Engineer: The target is 4-hydroxybenzoyl-CoA thioesterase from Alphaproteobacteria: MFKNTIKIPVEWGHCDPARIVFYPNYFSWFDQATRHLFDKAGLSYDIMHNEYKTLGFPLVDAQAEFISPTLFGDEIEVTSHISKWWRKTIEVSHEITNDGKTAVKGKEIRVWAVTDPDNPRKLKTKLIPEEFKLKFEKINTTV

The starting design is a 65-residue minibinder: RSLRIRVYRDGNVLSLIIDYGGVRVIFQYDEKEDIRRMSITFFFDDDYVFFPFDYAFKLLFYLLR

The two are predicted to dock like this:
């Protein structure tokens, strides 16, 4: 299973006054981790934009389970993989571990989308190109 | 644009649901498993994803601090 892990030092700016990570930062870290997952696959957002003419899988749903808090001074790991492929959307699963123990589980649903000049407040959804999925699956078999 | 907040209990799960500007945020506490859950959903149809204004999204986070 193709996956990527990023390490994040928990800094003062991530935390509330009780030194506990303020929850929106986990979603920011999921977003960051998704970018790094595609970077590792050689299918960066720049490639998605320039070669596939897409905005790089905008987010449509994010969810998290908070199992234990993480604190200022911790170094957490965010491990990510694509858990599902649909026609237009993917599910990216994330696991945050702290000292080897699971602290947070996350899932993002993301859609293949492009700009629509007729509807500038909206993004037009499109089918994921099969060749894009096949390139990602080839990388997945070598891990 | 309206803000709606609902709280309900279903067995061991307490839910807080906040709807604003085409965005739904759900907080849940599972009293049996002692697990906290959160989800954020942007409403969409088959052809479009609604891209909410930054202010609506930021307001929801400030209200939940």
């Amino acid at each position: 299973m193709f996956k990527n892990t990023i390490k994040i030092p928990v800094e003062w700016g991530h935390c509330d006054p009780a030194r506990i990570v303020f929850y929106p930062n986990y979603f920011s870290w999921f977003d960051q981790a998704t970018r790094h997952l595609f970077d590792k696959a050689g299918l960066s957002y720049d490639i998605m934009h320039n070669e596939y003419k897409t905005l790089g899988f905008p987010l449509v749903d994010a969810q998290a389970e908070f199992i234990s808090p993480t604190l200022f001074g911790d170094e957490i790991e965010v491990t990510s993989h694509i858990s599902k492929w649909w026609r237009k959307t993917i599910e990216v699963s994330h696991e945050i571990t702290n000292d080897g123990k699971t602290a947070v589980k996350g899932k993002e649903i993301r859609v293949w989308a492009v700009t629509d000049p007729d509807n500038p407040r909206k993004l037009k959804t499109k089918l994921i190109p099969e060749e894009f999925k096949l390139k990602f699956e080839k990388i997945n078999t070598t891990v | 644009r309206s803000l709606r907040i609902r709280v309900y209990r279903d067995g061991n799960v307490l839910s807080l649901i906040i709807d604003y500007g085409g965005v739904r945020v759900i907080f849940q506490y599972d009293e049996k498993e002692d697990i906290r859950r959160m989800s954020i959903t942007f409403f969409f149809d088959d052809d479009y994803v609604f891209f909410p204004f930054d202010y609506a999204f930021k307001l929801l986070f400030y209200l939940l601090r």

Where do they meet?

Analyst: The binder's fourth strand pairs with the target strand running from Val60 to Phe66. The following binder loop lies along target Arg121 to Thr125, and the binder helix reaches a hydrophobic patch around target Tyr23 and Pro24. All structures and outcomes here are computed, and none is measured.

Engineer: What does V49E+F50R do in that loop?

Analyst: The predicted effect is neutral, so the starting design stays. Binder Val49 touches target Val60 and makes a backbone hydrogen bond with Leu123, whereas glutamate only grazes target Arg121. Binder Arg50 trades phenylalanine's contact with target Lys122 for a backbone bond to Arg121. The pose shifts, and new packing elsewhere may offset the lost loop bonds.

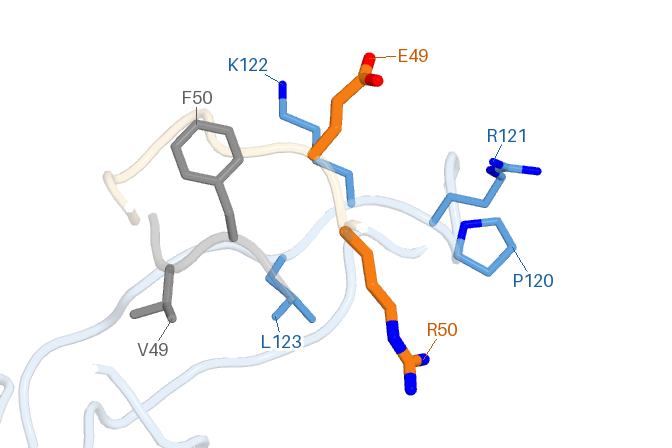
V49E+F50R near target Pro120 to Leu123, with the old binder laid onto the new pose, old side chains gray, new ones orange and target residues blue. Only one of the repeated predictions is pictured each time, with dashes for its possible hydrogen bonds; the description keeps to bonds found in a majority of the models.

Engineer: And F42V+F44Y+F50Y, in the fourth strand and loop?

Analyst: This variant is predicted to bind far better and becomes the best design so far. Binder Val42 keeps the backbone bond and packing with target Val60 but gives up Leu59. Binder Tyr44 reaches target Val111 as well as Val60, while binder Tyr50 stays against target Lys122. Valine suits a strand, and its smaller size may help the binder settle, though no replacement can be credited alone.

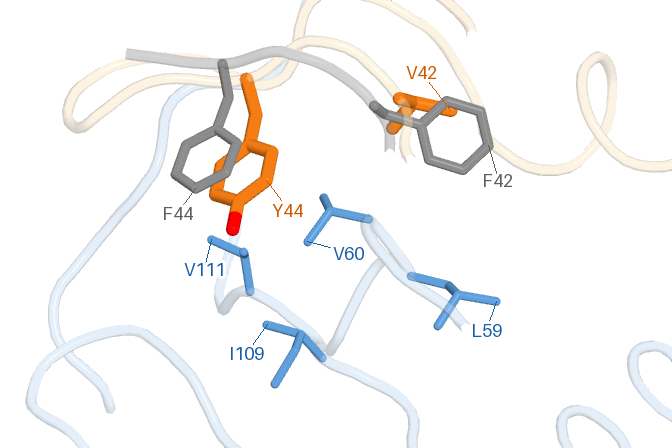
F42V+F44Y beside target Leu59, Val60, Ile109 and Val111.

Engineer: How does T41P+D47N fare?

Analyst: The modelled interaction gets much weaker, and the pair is dropped. Binder Thr41 hydrogen bonds to target Asp61, which proline scarcely reaches. Binder Asn47 retains aspartate's backbone bonds to target Thr125. Proline is the likelier cause, since it lacks an amide hydrogen and fits strands poorly.

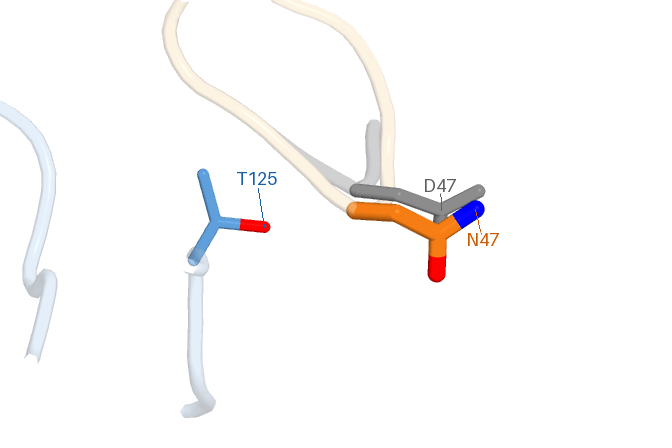
D47N beside target Thr125.

Engineer: What about L3I+F57M?

Analyst: It is expected to be a stronger binder, and both replacements carry forward. In the binder helix, Phe57 rests against target Phe27, while flexible methionine reaches target Pro24 too. Binder position 3 has no steady target contact either way, so methionine is the more plausible contributor, though it is not isolated.

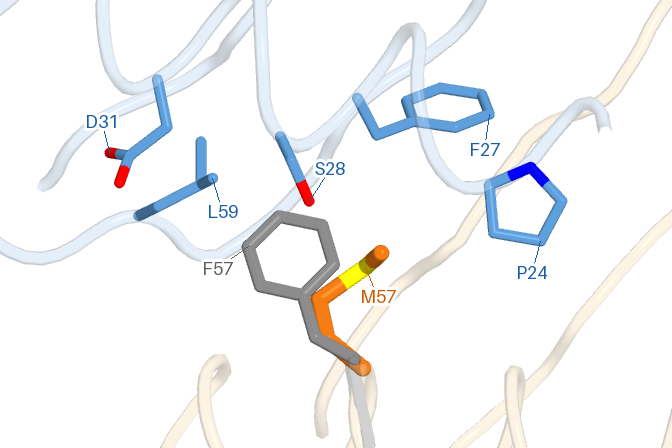
F57M among target Pro24, Phe27, Ser28, Asp31 and Leu59.

Engineer: What happens with V42A+D46L+F61L?

Analyst: The calculation strongly disfavors it, so it is set aside. In the best design so far, binder Val42 touches target Val60, the backbone of binder Asp46 bonds to target Lys88 and Thr125, and binder Phe61 covers target Phe22, Pro24 and Asn25. Shrinking two packing side chains may cost too much, but the variant has no reliable placement to inspect.

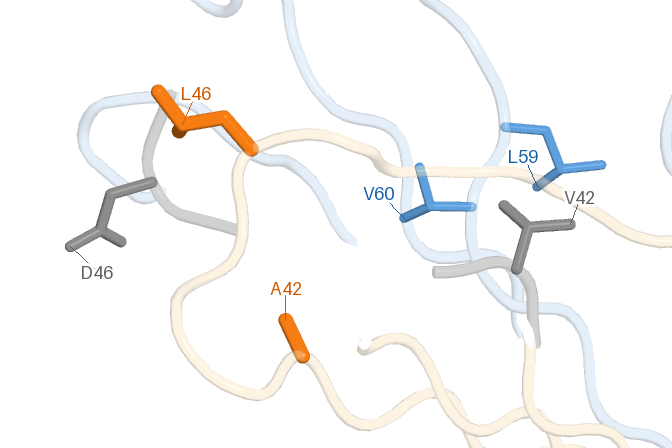
V42A+D46L near target Leu59 and Val60, with the variant laid onto the earlier pose.

Engineer: And I35L+L59I+L60V?

Analyst: The predicted effect is strongly negative, and the variant is not kept. Binder Leu35 adds target Ile67 to the existing Glu65 contact, binder Val60 touches target Pro24 as leucine does, and binder position 59 stays off the interface. Elsewhere, binder Met38 loses target Tyr23 and binder Val42 loses its packing with target Val60. The contacts at the replaced positions do not explain the drop.

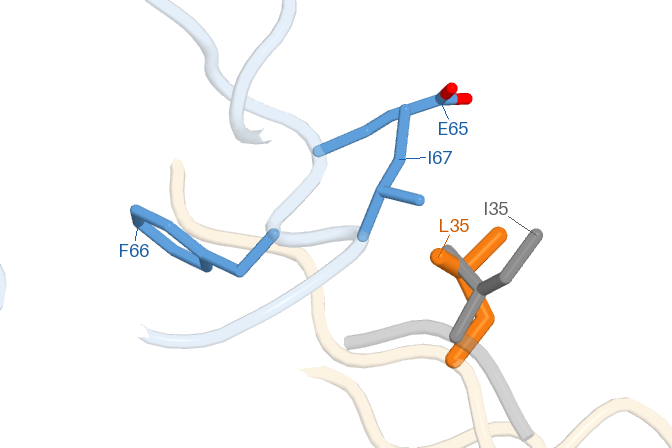
I35L beside target Glu65, Phe66 and Ile67.

Engineer: What does R36M+R37N+D47Y give?

Analyst: It is predicted to bind far worse and is discarded, with no trustworthy pose. Binder Arg36 normally pairs with target Phe66, while binder Arg37 and Asp47 form salt bridges with target Glu65 and Lys124, respectively. Neutral replacements cannot supply those charge pairs, which may contribute.

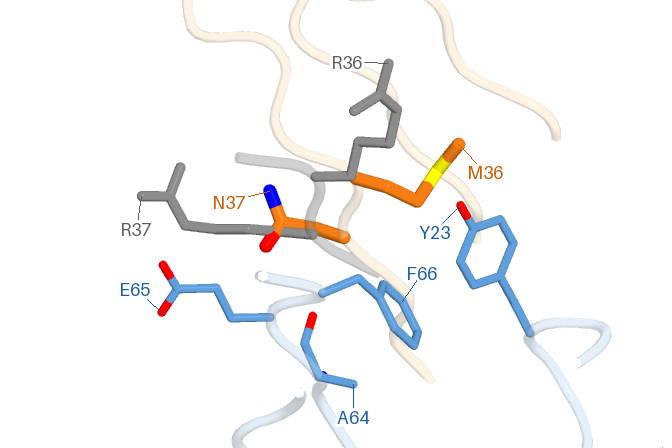
R36M+R37N with target Tyr23, Ala64, Glu65 and Phe66.

Engineer: How about D47T+F53Y?

Analyst: A much weaker binder is expected, so neither replacement stays. The variant's placement is uncertain. Threonine removes the binder charge facing target Lys124. Binder Phe53, in the helix, nestles against target Leu59 through Ala62, where an added hydroxyl might be hard to bury. Either change could be responsible.

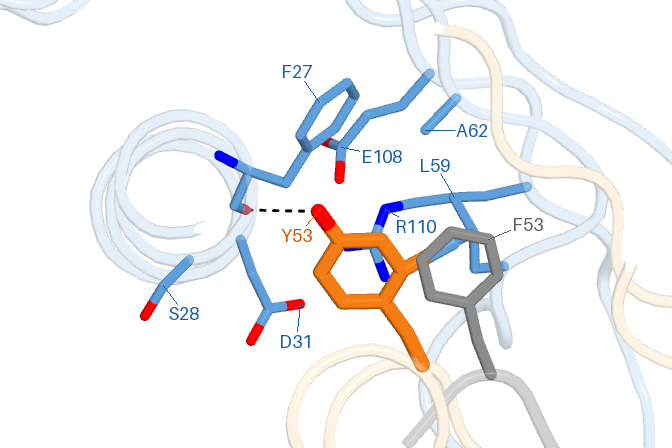
F53Y with nearby target residues including Phe27, Asp31, Leu59 and Ala62.

Engineer: And Y48D+M57F?

Analyst: The modelled interaction gets far weaker, leaving the best design so far unchanged. Binder Tyr48 hydrogen bonds to target Asp116 and lies against Lys122 and Lys124, while the short aspartate holds no steady contact. Restored binder Phe57 merely brushes target Leu59, losing methionine's contacts with target Pro24 and Phe27. A negative charge near lysines apparently does not make up for these losses.

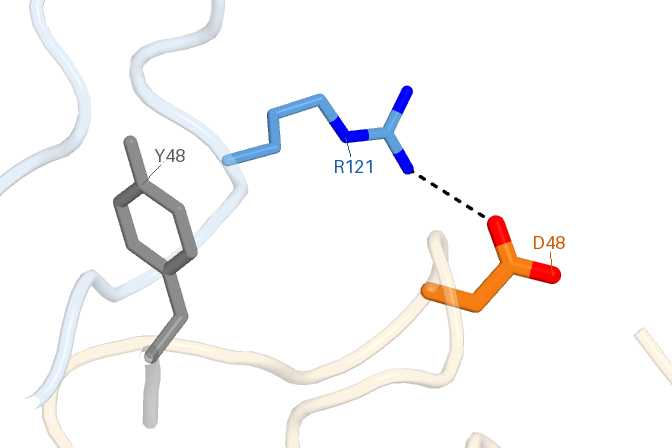
Y48D near target Arg121, with the old binder laid onto the new pose.

Engineer: What comes of D47E+F61L?

Analyst: This pair is heavily disfavored by the calculation and dropped. Glutamate keeps the charge that binder Asp47 offers target Lys124 but lengthens its reach, while leucine replaces the binder ring over target Phe22, Pro24 and Asn25. Both look conservative, yet shape may matter. Without a dependable pose, the cause stays open.

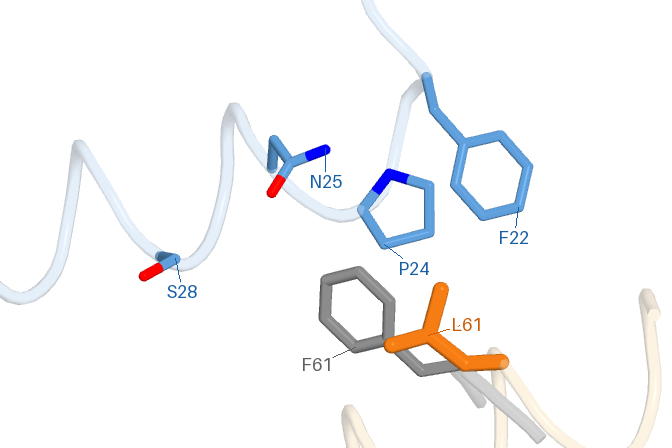
F61L with target Phe22, Pro24, Asn25 and Ser28.

Engineer: What about R36S+R37A+Y48L?

Analyst: The predicted effect is large and negative, so nothing carries forward. No convincing pose emerges. The replacements remove the arginines that meet target Phe66 and Glu65, along with the tyrosine that bonds to target Asp116. That plausibly loosens both ends of the interface at once.

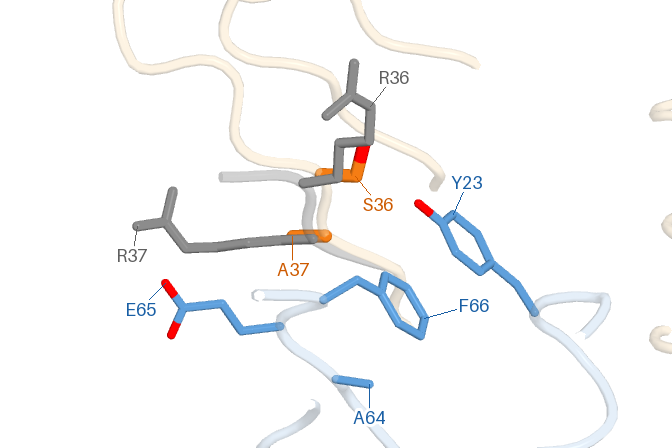
R36S+R37A with target Tyr23, Ala64, Glu65 and Phe66.

Engineer: How does M38F+L64F compare?

Analyst: It is predicted to bind worse and is not adopted. Binder Met38 fits among target Tyr23, Phe27 and Phe66. Phenylalanine keeps the backbone bond to target Ala64 but loses Tyr23. In the helix, binder Phe64 loses leucine's contacts with target Phe22 and Pro24. Rigid rings may fit these spaces less well than aliphatic chains.

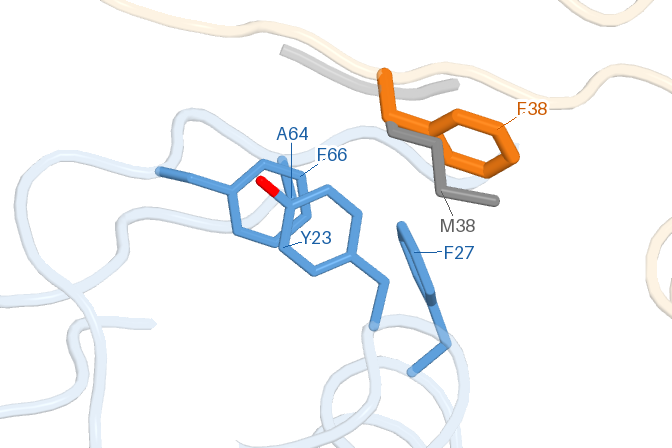
M38F among target Tyr23, Phe27, Ala64 and Phe66.

Engineer: And I35L+L60V?

Analyst: The calculation favors it, making it the best design so far. Binder Leu35 again adds target Ile67 to Glu65, and binder Val60 preserves the contact with target Pro24. The earlier variant containing this pair differs only by L59I, which ties its large predicted loss to that replacement. Binder position 59 has no steady target contact, so isoleucine's branching near the backbone may disturb the helix or its seating.

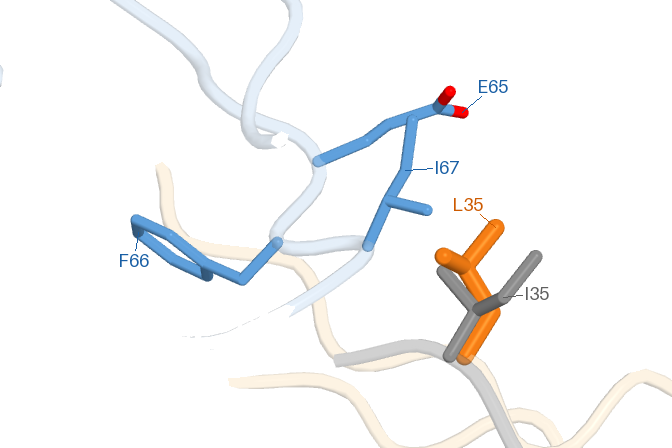
I35L next to target Glu65, Phe66 and Ile67.

Engineer: What does I5T+Y8E do?

Analyst: Predicted binding is about the same, and the pair is not kept. Both positions lie in the binder's first strand, without steady target contact before or after, which may explain their tolerance of more polar side chains.

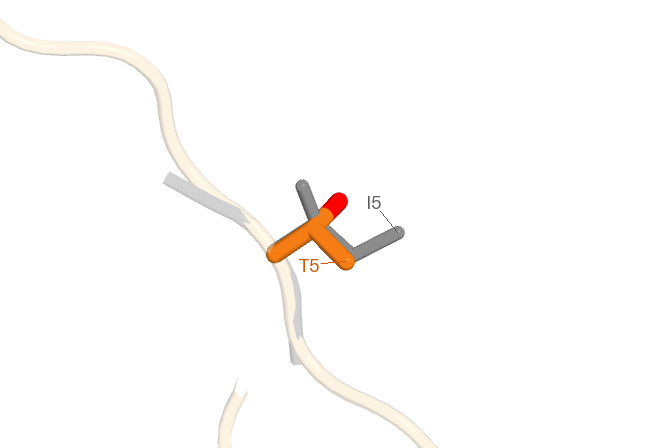
I5T, with no target residue close enough to draw.

Engineer: And N12D+L16K+V49P?

Analyst: This is expected to be a far weaker binder and is set aside. Binder Pro49 loses valine's packing with target Val60 and backbone bond to Leu123, only skimming Arg121. However, the V49E variant loses those too without a net penalty. Binder positions 12 and 16 stay off the interface, so proline's rigidity or a fold disturbed by lysine in the second strand may matter more.

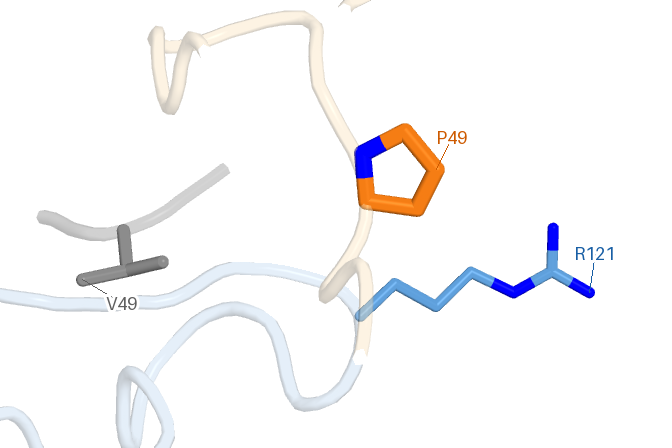
V49P near target Arg121, with the old binder laid onto the new pose.

Engineer: How does I26T+E33G+F61R turn out?

Analyst: The modelled interaction is essentially as strong as before, so the best design so far stands. Binder positions 26 and 33 have no steady target contact in either form. Binder Arg61 loses target Phe22 but still touches Pro24 and hydrogen bonds to Asn25 and Ser28. Polar bonds may compensate for the missing ring.

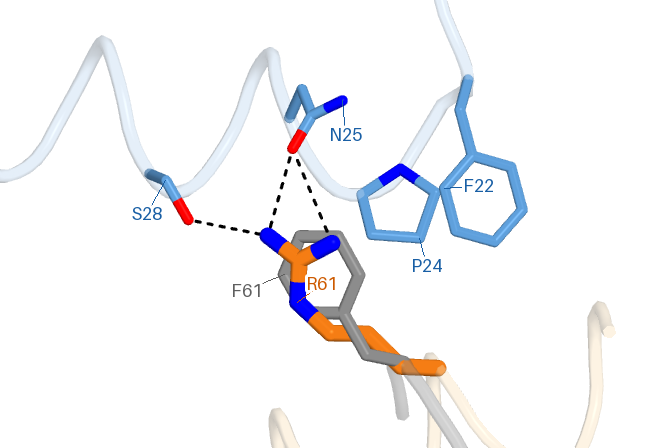
F61R beside target Phe22, Pro24, Asn25 and Ser28.

Engineer: What about Y44L+F53M?

Analyst: It is predicted to bind much worse and is dropped. Binder Leu44 keeps target Val60 but loses tyrosine's reach to Val111. Binder Met53 touches target Leu59, Val60 and Asp61, just as phenylalanine does. Broad rings may fill this region better, though the two effects cannot be separated.

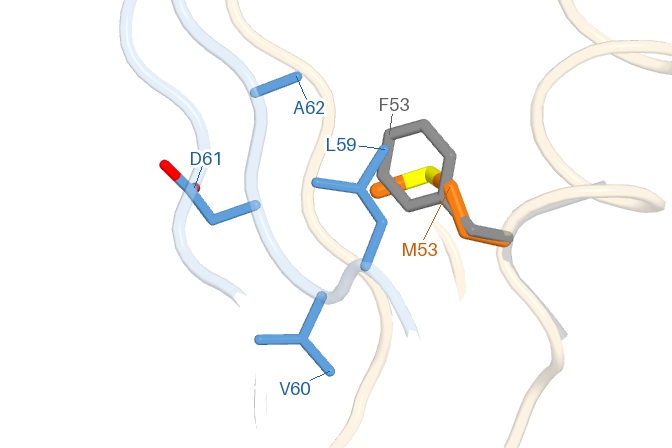
F53M beside target Leu59, Val60, Asp61 and Ala62.

Engineer: Which design is best overall?

Analyst: The one carrying L3I+I35L+F42V+F44Y+F50Y+F57M+L60V, which has a confidently modelled interface and is predicted to bind far better than the start: RSIRIRVYRDGNVLSLIIDYGGVRVIFQYDEKEDLRRMSITVFYDDDYVYFPFDYAMKLVFYLLR

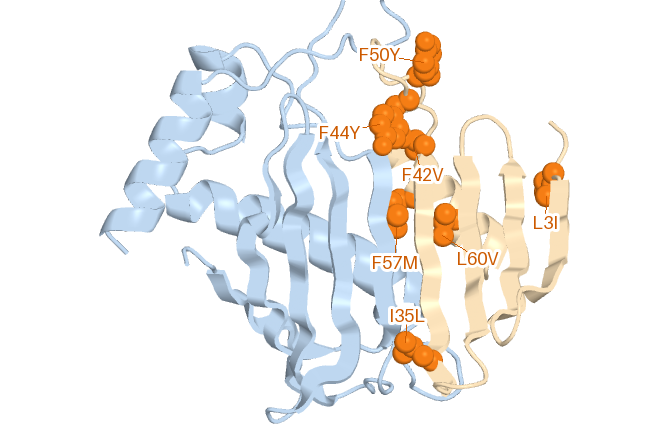
The whole final complex, with the target pale blue, the binder pale orange and side chains that differ from the start as orange spheres.

Engineer: So what does this target want from a binder?

Analyst: The predictions favor a strand at binder positions 35 to 42 whose backbone pairs with target Val60, Ala62, Ala64 and Phe66. Along it, binder Leu35, Met38, Ile40 and Val42 supply aliphatic packing, while Arg37 and Thr41 meet the target's acidic Glu65 and Asp61.

In the binder loop, they favor Tyr44 over target Val60 and Val111, Tyr48 beside target Asp116, and backbone bonds to target Thr125. The binder helix does best with Phe53 against the target strand and modest hydrophobic side chains at 57 and 60 near target Pro24. Binder position 61 accepts phenylalanine or arginine.

The clearest replacement to avoid is L59I. Variants that put proline at binder position 41 or 49, enlarge 38 and 64, or replace Arg36 and Arg37, Asp47, Tyr48 or Phe53 are also disfavored, although each of those warnings rests on combined replacements.